# Designing a nanobody against an allophanate hydrolase C-terminal domain-containing protein

Target, an allophanate hydrolase C-terminal domain-containing protein: MFQLAVAGAHLTGLPLNYQLTELGAKLVKTVRTAPVYKMYSLGPKPALIRQPEGTPGGSLELELWEMPIEKVGFFLRDGVKEPLGIGDVLLEEGSVVKGFIGEAYAVAAAPDITHHGGWRAYLAASQK

Starting nanobody, numbered sequentially along its chain: EVQLVESGGGLVQAGGSLRLSCVASGIEISSDILAWYRQPPGNERDWVATIDDTGAYYADSVKGRFTVSRDNAKNTLYLQMNSLEPEDTATYYCWDYEDVIWGQGTLVTVSS

Here is the predicted structure of the unmutated complex.
């Protein structure tokens, strides 16, 4: 099994969650990043950006999923698109998991939505 | 102007069928991830089905009864709904992932 932290469109009930469940992935638990990240809106999805050492950030809500390891290649091919990638994400309890991270160039003009505490909270606050 | 317009909703008896259409204008939908959602009265929007360039995907509650398809020449997304149940009563919305656009919704009422 391969563990993957998701932050945005792949969260339970959101538009790309089917890309996980169709590959036999299962939700493990809700987790949070260490308070060293910023989150930006790219429109349909967020970008999670690790901040330089010593620079304040926020703690963002994620979901931890587990996937059959033989399906990971299919997920990378179909579910991970520019400007996002998969890298190490530091969790609030100090562990590191693979998760979605954003390219720096993509957030230069993107809204900083870190203060909402996660993508789900941001979407809820954006509804009229 | 970019918009999605749903149609085909209405009143139908349990066991019946309806075909919903979602016509896109101002964008081409041929390569987009497109979805159908529904919002039952007094409830949150629920995912129903998605079509992307790898195939069509469905919520467990509608598998085998609903079929999503698209006609790129008509720039139209379809939802064929068969064996309708009262639990399928909802406002159905078309959604385009890439453009973050919702349609206005079309009401489907399934009577017992």
């Amino acid at each position: 099994m391969f563990q993957l932290a998701v932050a945005g469109a792949h969260l339970t009930g959101l538009p790309l969650n089917y890309q996980l469940t169709e590959l036999g992935a299962k939700l493990v638990k809700t987790v949070r990043t260490a308070p060293v990240y910023k989150m930006y809106s790219l429109g349909p999805k967020p970008a999670l950006i690790r901040q330089p050492e010593g620079t304040p950030g926020g703690s963002l809500e994620l979901e931890l999923w587990e996937m059959p390891i033989e399906k990971v290649g299919f997920f990378l091919r179909d579910g991970v698109k520019e400007p996002l990638g998969i890298g190490d994400v530091l969790l609030e309890e100090g562990s590191v998991v693979k998760g979605f991270i954003g390219e720096a160039y993509a957030v230069a003009a993107a809204p900083d939505i870190t203060h909402h505490g996660g993508w789900r909270a941001y979407l809820a606050a954006s509804q009229k | 102007e970019v918009q999605l317009v749903e149609s085909g909703g209405g009143l139908v008896q349990a066991g019946g069928s309806l075909r919903l259409s979602c016509v896109a204008s101002g964008i081409e939908i041929s390569s987009d991830i497109l979805a159908w959602y529904r919002q039952p009265p007094g409830n949150e929007r629920d995912w129903v089905a998605t079509i992307d360039d790898t195939g069509a995907y469905y919520a467990d509650s509608v598998k085998g009864r609903f079929t999503v398809s698209r006609d790129n020449a008509k720039n139209t997304l379809y939802l064929q709904m068969n064996s309708l149940e009262p639990e399928d009563t909802a406002t159905y919305y078309c959604w385009d992932y890439e453009d973050v656009i919702w349609g206005q919704g079309t009401l489907v009422t399934v009577s017992s």

Every structure and every effect on binding here came from computational prediction, not from measurement.

## 1. Asp52 to Val

What mutating the nanobody's Asp52 to Val did, basically, was sharply reduce predicted binding. This CDR2 aspartate had hydrogen-bonded to target Tyr18. Valine's side chain cannot do that, which may be why no reliable pose emerged. The starting design remained our template.

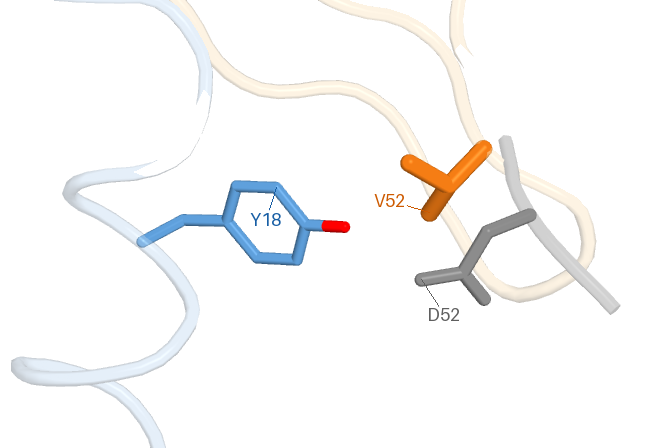
Asp52 to Val beside target Tyr18, with the old side chain gray, the new one orange and target residues blue. Dashes in these pictures mark polar contacts in a single prediction; some don't hold up in repeat predictions, and the text doesn't count them.

## 2. Thr50 to Leu

Against the target, the Thr50 to Leu form was predicted to perform far worse than the template. This CDR2 threonine had rested against target Tyr18. The variant could not be placed with confidence, perhaps because leucine needs more room.

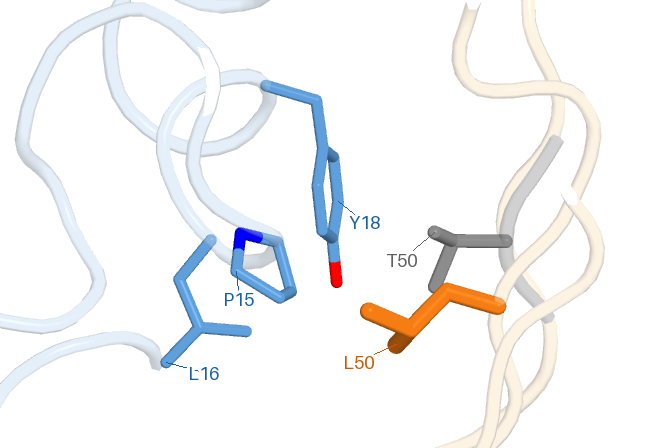
Thr50 to Leu near target Pro15, Leu16 and Tyr18.

## 3. Tyr57 to Val

The Tyr57 to Val variant showed much poorer predicted binding, with no dependable pose. The CDR2 ring had lain against target Tyr18 and Glu22, and a short, branched valine probably could not span the two.

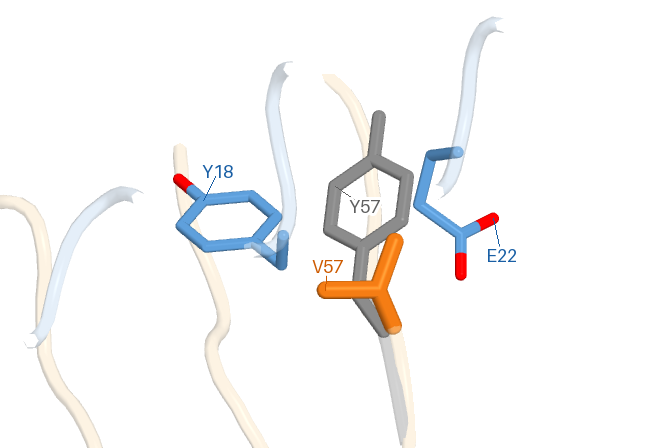
Tyr57 to Val, overlaid on the earlier pose, near target Tyr18 and Glu22.

## 4. Tyr97 to Phe

Upon mutating Tyr97 to Phe, the complex was predicted to form more readily. This CDR3 ring kept its contacts with target Ala9, Leu16 and Pro44, and added Pro15. Dropping the hydroxyl may have let it settle better among those nonpolar side chains. This became the template.

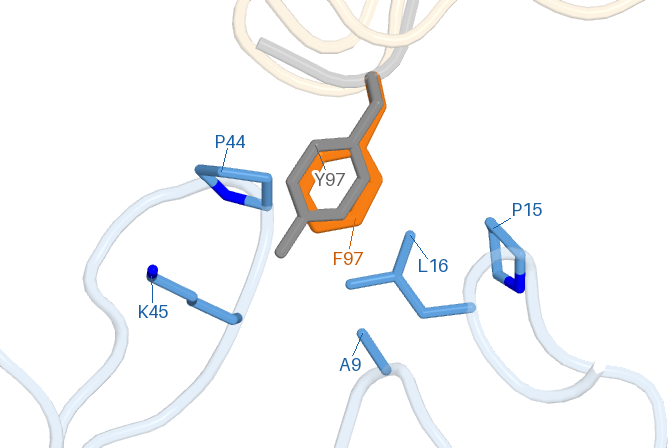
Tyr97 to Phe among target Ala9, Pro15, Leu16 and Pro44.

## 5. Val100 to Leu

Taken on its own, Val100 to Leu appeared to strongly disfavor predicted binding. The CDR3 valine had sat against target Pro44, and with leucine the pose became uncertain. The longer side chain may not have suited this template's arrangement.

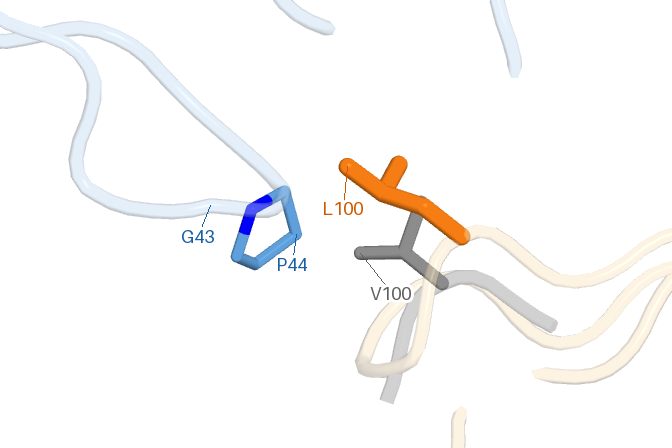
Val100 to Leu near target Gly43 and Pro44.

## 6. Asp52 to Pro

What Asp52 to Pro did was reduce predicted binding. Proline traded the hydrogen bond to target Tyr18 for nonpolar contact, and the nanobody shifted. Its Trp47 and Thr50 left target Tyr18 for Pro15, where Thr50 bonded to the backbone. Its Tyr57 gained a hydrogen bond to target Glu22, while its Thr54 lost target Asp78. The gains apparently did not cover the losses.

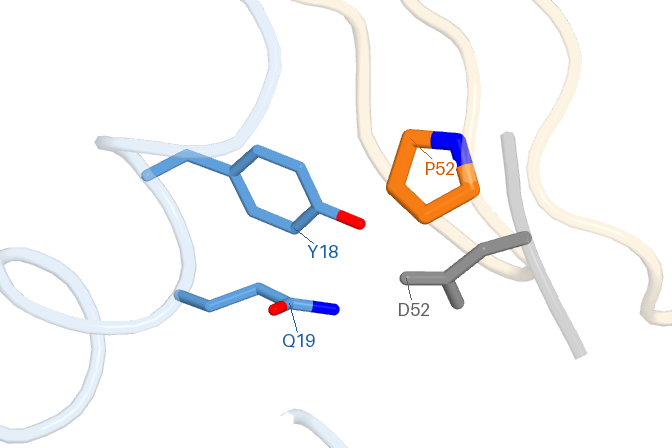
Asp52 to Pro beside target Tyr18 and Gln19.

## 7. Val100 to His

Against the target, the Val100 to His form did far worse than the template in the prediction. Histidine still touched target Pro44, but the nanobody's Phe97 lost target Pro15 and its Thr54 lost target Asp78. The larger ring may have unsettled the fit elsewhere.

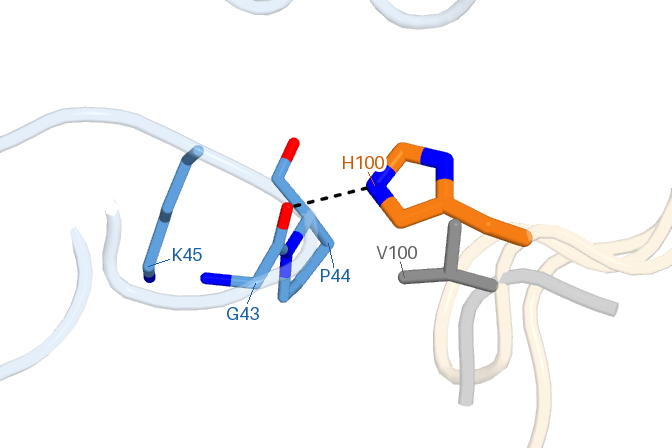
Val100 to His near target Gly43, Pro44 and Lys45.

## 8. Asp52 to Arg

The Asp52 to Arg variant showed far poorer predicted binding and no trustworthy pose. A short, negative hydrogen-bond partner for target Tyr18 had become long and positive. Either size or charge could have been responsible.

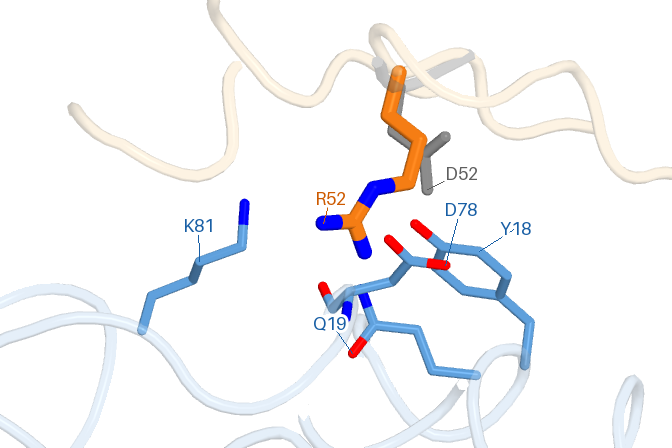
Arg in place of Asp52, overlaid on the earlier pose, near target Tyr18, Gln19, Asp78 and Lys81.

## 9. Asp52 to Pro, Tyr57 to His, Val100 to Leu

Upon mutating Asp52 to Pro, Tyr57 to His and Val100 to Leu, the modelled complex formed far more readily. The pose shifted, and Pro52 only grazed target Tyr18. His57 kept the old ring's contacts with target Tyr18 and Glu22 and added a hydrogen bond to Glu22. Leu100 met target Leu123, a good nonpolar match, in place of Pro44.

Elsewhere, the nanobody's Tyr37 bonded to the backbone of target Gly13, and its Thr50 both touched target Pro15 and bonded to its backbone. Its Thr54 lost target Asp78, and its Phe97 lost target Leu16. Pro52 and Leu100 had each hurt alone, so their effects seemed to depend on context, but His57 was never isolated. All three mutations entered the template.

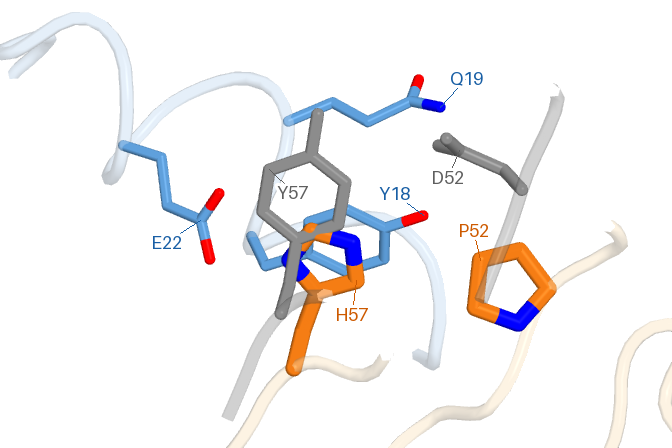
Tyr57 to His and Asp52 to Pro near target Tyr18, Gln19 and Glu22.

## 10. Thr50 to Ser, His57 to Asn, Phe97 to Trp

Taken together, Thr50 to Ser, His57 to Asn and Phe97 to Trp appeared to strongly disfavor predicted binding, and the placement was unreliable. Serine removed a methyl near target Pro15 and Tyr18, asparagine removed the ring by target Tyr18 and Glu22, and tryptophan added bulk by target Ala9, Pro15 and Pro44. Any could have been responsible.

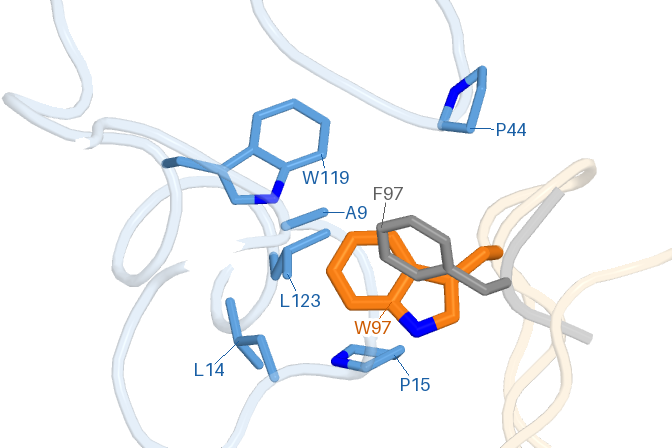
Phe97 to Trp near target Ala9, Pro15, Pro44 and Trp119.

## 11. Phe97 to His

What Phe97 to His did was boost predicted binding. Histidine kept a ring against target Ala9 and Pro15 and replaced packing against Pro44 with a hydrogen bond to its backbone. The nanobody's Trp102 also gained a hydrogen bond to target Gln127, while its Trp95 drew away from target Leu14 and Pro15. The polar gains plausibly outweighed the lost packing, and His97 joined the template.

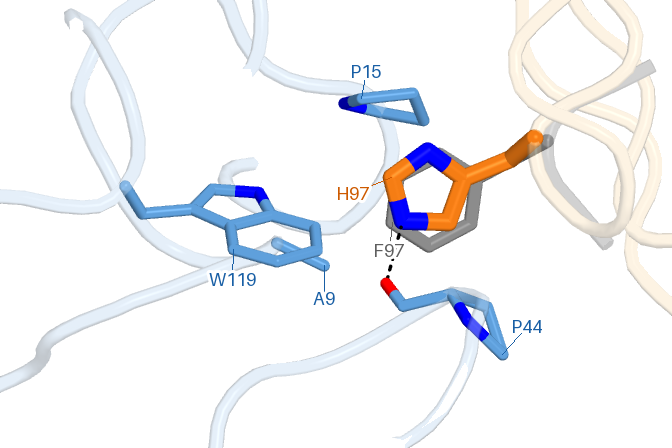
Phe97 to His among target Ala9, Pro15, Pro44 and Trp119.

## 12. Ala35 to Gln

Against the target, the Ala35 to Gln form was predicted to perform far worse than the template, with no clear pose. This CDR1 alanine had just brushed target Pro15. A long, polar glutamine may have crowded that spot.

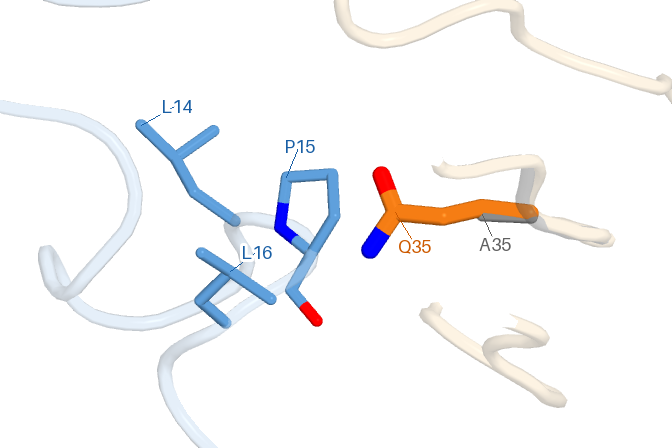
Ala35 to Gln, overlaid on the earlier pose, near target Leu14, Pro15 and Leu16.

## 13. Ala35 to Ser, Thr50 to Ala, Trp95 to Phe

The variant with Ala35 to Ser, Thr50 to Ala and Trp95 to Phe showed much poorer predicted binding and could not be reliably placed. Ala35 and Trp95 had made only glancing contacts, whereas Thr50 had bonded to the backbone of target Pro15. Losing its hydroxyl was a plausible cause, though not an isolated one.

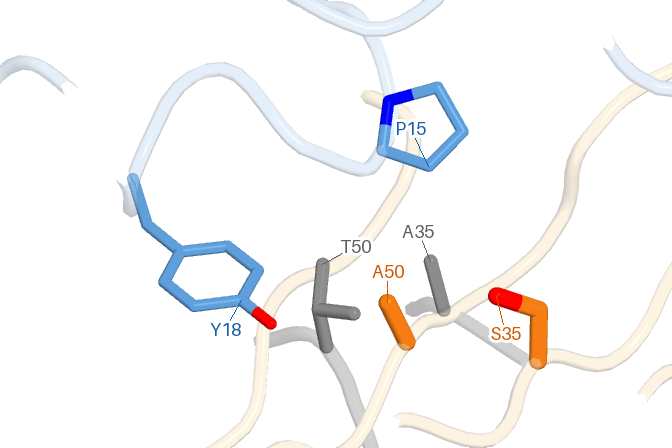
Thr50 to Ala and Ala35 to Ser near target Pro15 and Tyr18.

## 14. Pro52 to Val, His97 to Leu, Leu100 to Pro

Upon mutating Pro52 to Val, His97 to Leu and Leu100 to Pro, the complex was predicted to form less readily. Val52 skimmed target Leu16 and Tyr18. Leu97 touched target Ala9, Pro15 and Pro44 but lacked the backbone hydrogen bond, and Pro100 kept target Leu123 but lost Trp119. New contacts from the nanobody's Ala35 and Trp95 to target Pro15, and from Trp95 to target Leu123, apparently did not compensate.

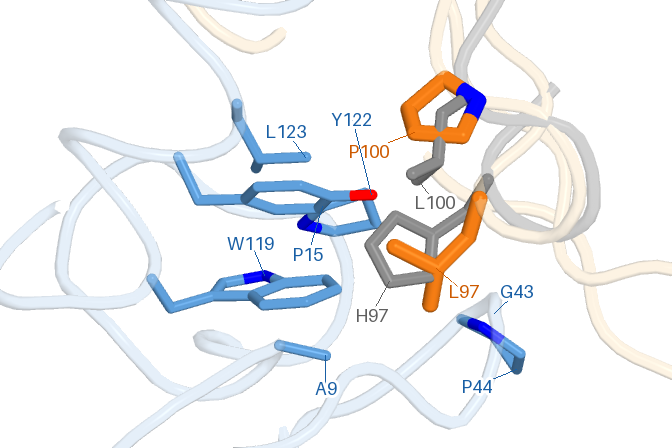
His97 to Leu and Leu100 to Pro near target Ala9, Pro15, Pro44, Trp119 and Leu123.

## 15. Ala35 to Tyr, His57 to Met, Glu98 to Ile

Taken together, Ala35 to Tyr, His57 to Met and Glu98 to Ile appeared to weaken predicted binding greatly, leaving the pose in doubt. Tyrosine added bulk near target Pro15, methionine removed the polar ring bonded to target Glu22, and isoleucine replaced a charged CDR3 residue against target Pro44. Their effects could not be separated.

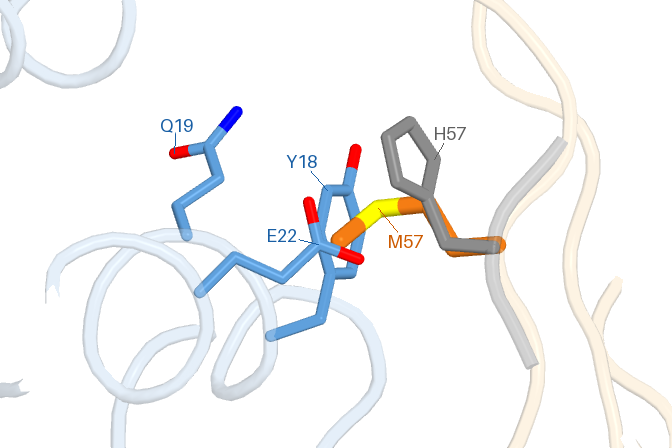
His57 to Met, overlaid on the earlier pose, near target Tyr18, Gln19 and Glu22.

## 16. His57 to Val

What His57 to Val did was sharply reduce predicted binding, with no credible pose. Valine offered neither a ring for target Tyr18 nor a hydrogen bond for target Glu22. It had now fared badly on two templates, suggesting that this position favored a polar ring.

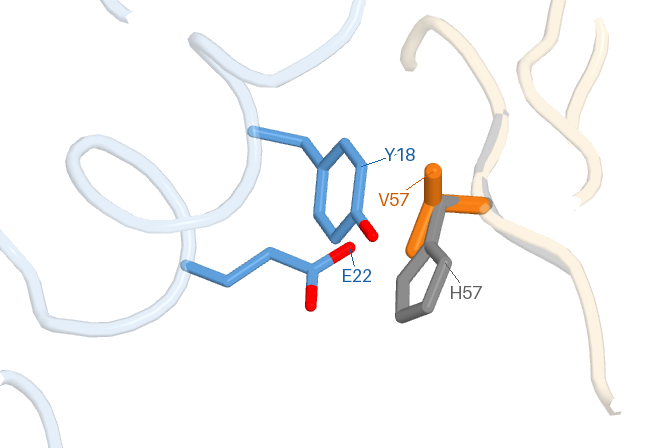
His57 to Val, overlaid on the earlier pose, near target Tyr18 and Glu22.

## 17. Ile33 to Phe, Thr50 to Asp, Leu100 to Lys

Against the target, the form with Ile33 to Phe, Thr50 to Asp and Leu100 to Lys was predicted to do far worse, and its placement was uncertain. Phenylalanine enlarged the CDR1 residue touching target Leu16. The other mutations put charges where the template met target Pro15 and Tyr18, and Trp119 and Leu123. Burying charge is costly, but no single cause could be assigned.

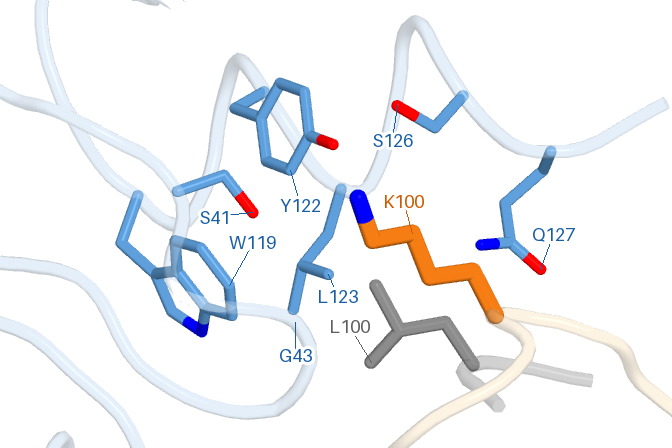
Leu100 to Lys, overlaid on the earlier pose, near target Trp119, Tyr122, Leu123 and Gln127.

## 18. Thr50 to His

The Thr50 to His variant showed far poorer predicted binding and no convincing pose. Threonine had fitted against target Pro15 and Tyr18 while bonding to the Pro15 backbone. Histidine can hydrogen-bond too but, like leucine earlier, was probably too large.

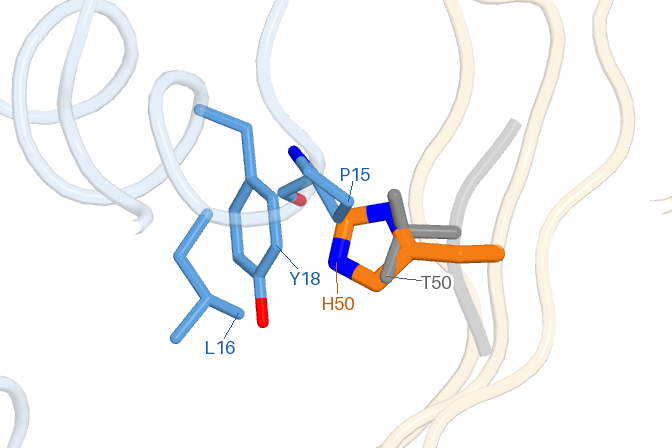
Thr50 to His near target Pro15, Leu16 and Tyr18.

## 19. Leu100 to Gly

Upon mutating Leu100 to Gly, the modelled complex formed far less readily. Leucine had lain against target Trp119 and Leu123, while glycine held no consistent contact. The nanobody's His97 also lost target Ala9, and its Trp102 lost the bond to target Gln127, suggesting that leucine had steadied its neighbors.

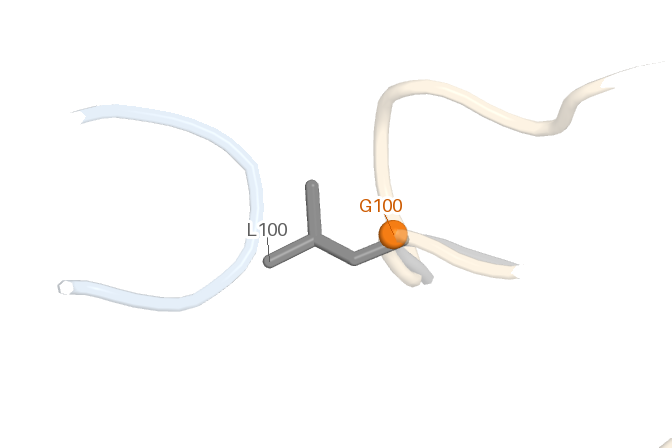
Leu100 to Gly, with the earlier binder overlaid on the new pose and no target residue close enough to draw.

## What this target favored

The best design was variant 11, carrying Asp52 to Pro, Tyr57 to His, Tyr97 to His and Val100 to Leu. Its interface was confidently modelled, and its predicted binding was far better than the starting design's.

Final nanobody: EVQLVESGGGLVQAGGSLRLSCVASGIEISSDILAWYRQPPGNERDWVATIPDTGAHYADSVKGRFTVSRDNAKNTLYLQMNSLEPEDTATYYCWDHEDLIWGQGTLVTVSS

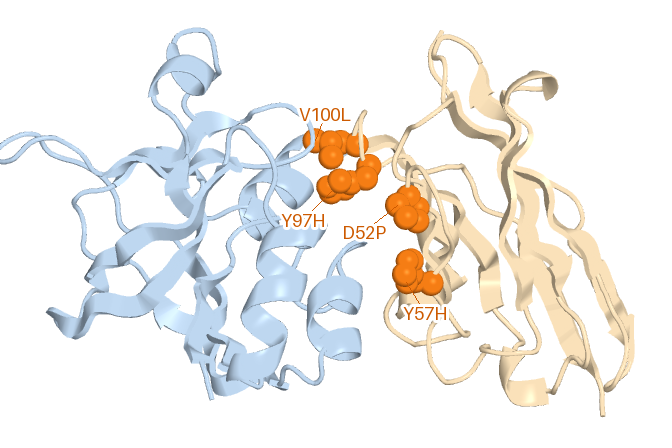
The final complex, with the target pale blue, the nanobody pale orange and the mutated side chains as orange spheres.

The predictions favored nonpolar packing anchored by hydrogen bonds, often to the target's backbone. In CDR2, that meant a compact threonine at 50 for target Pro15 and Tyr18, and a polar ring at 57 for target Tyr18 and Glu22. In CDR3, it meant histidine at 97, touching target Ala9 and Pro15 and bonding to the Pro44 backbone, and leucine at 100 against target Trp119 and Leu123. Pro52 and Leu100 were favored only in combination with each other and His57.

The nanobody's Ile33 and Glu98 added contacts with target Leu16 and Pro44, and its framework residues Tyr37, Trp47 and Trp102 met target Gly13, Tyr18 and Gln127, respectively. The predictions argued against larger side chains at nanobody positions 35 and 50, arginine at 52, losing the ring at 57, and removing the side chain at 100.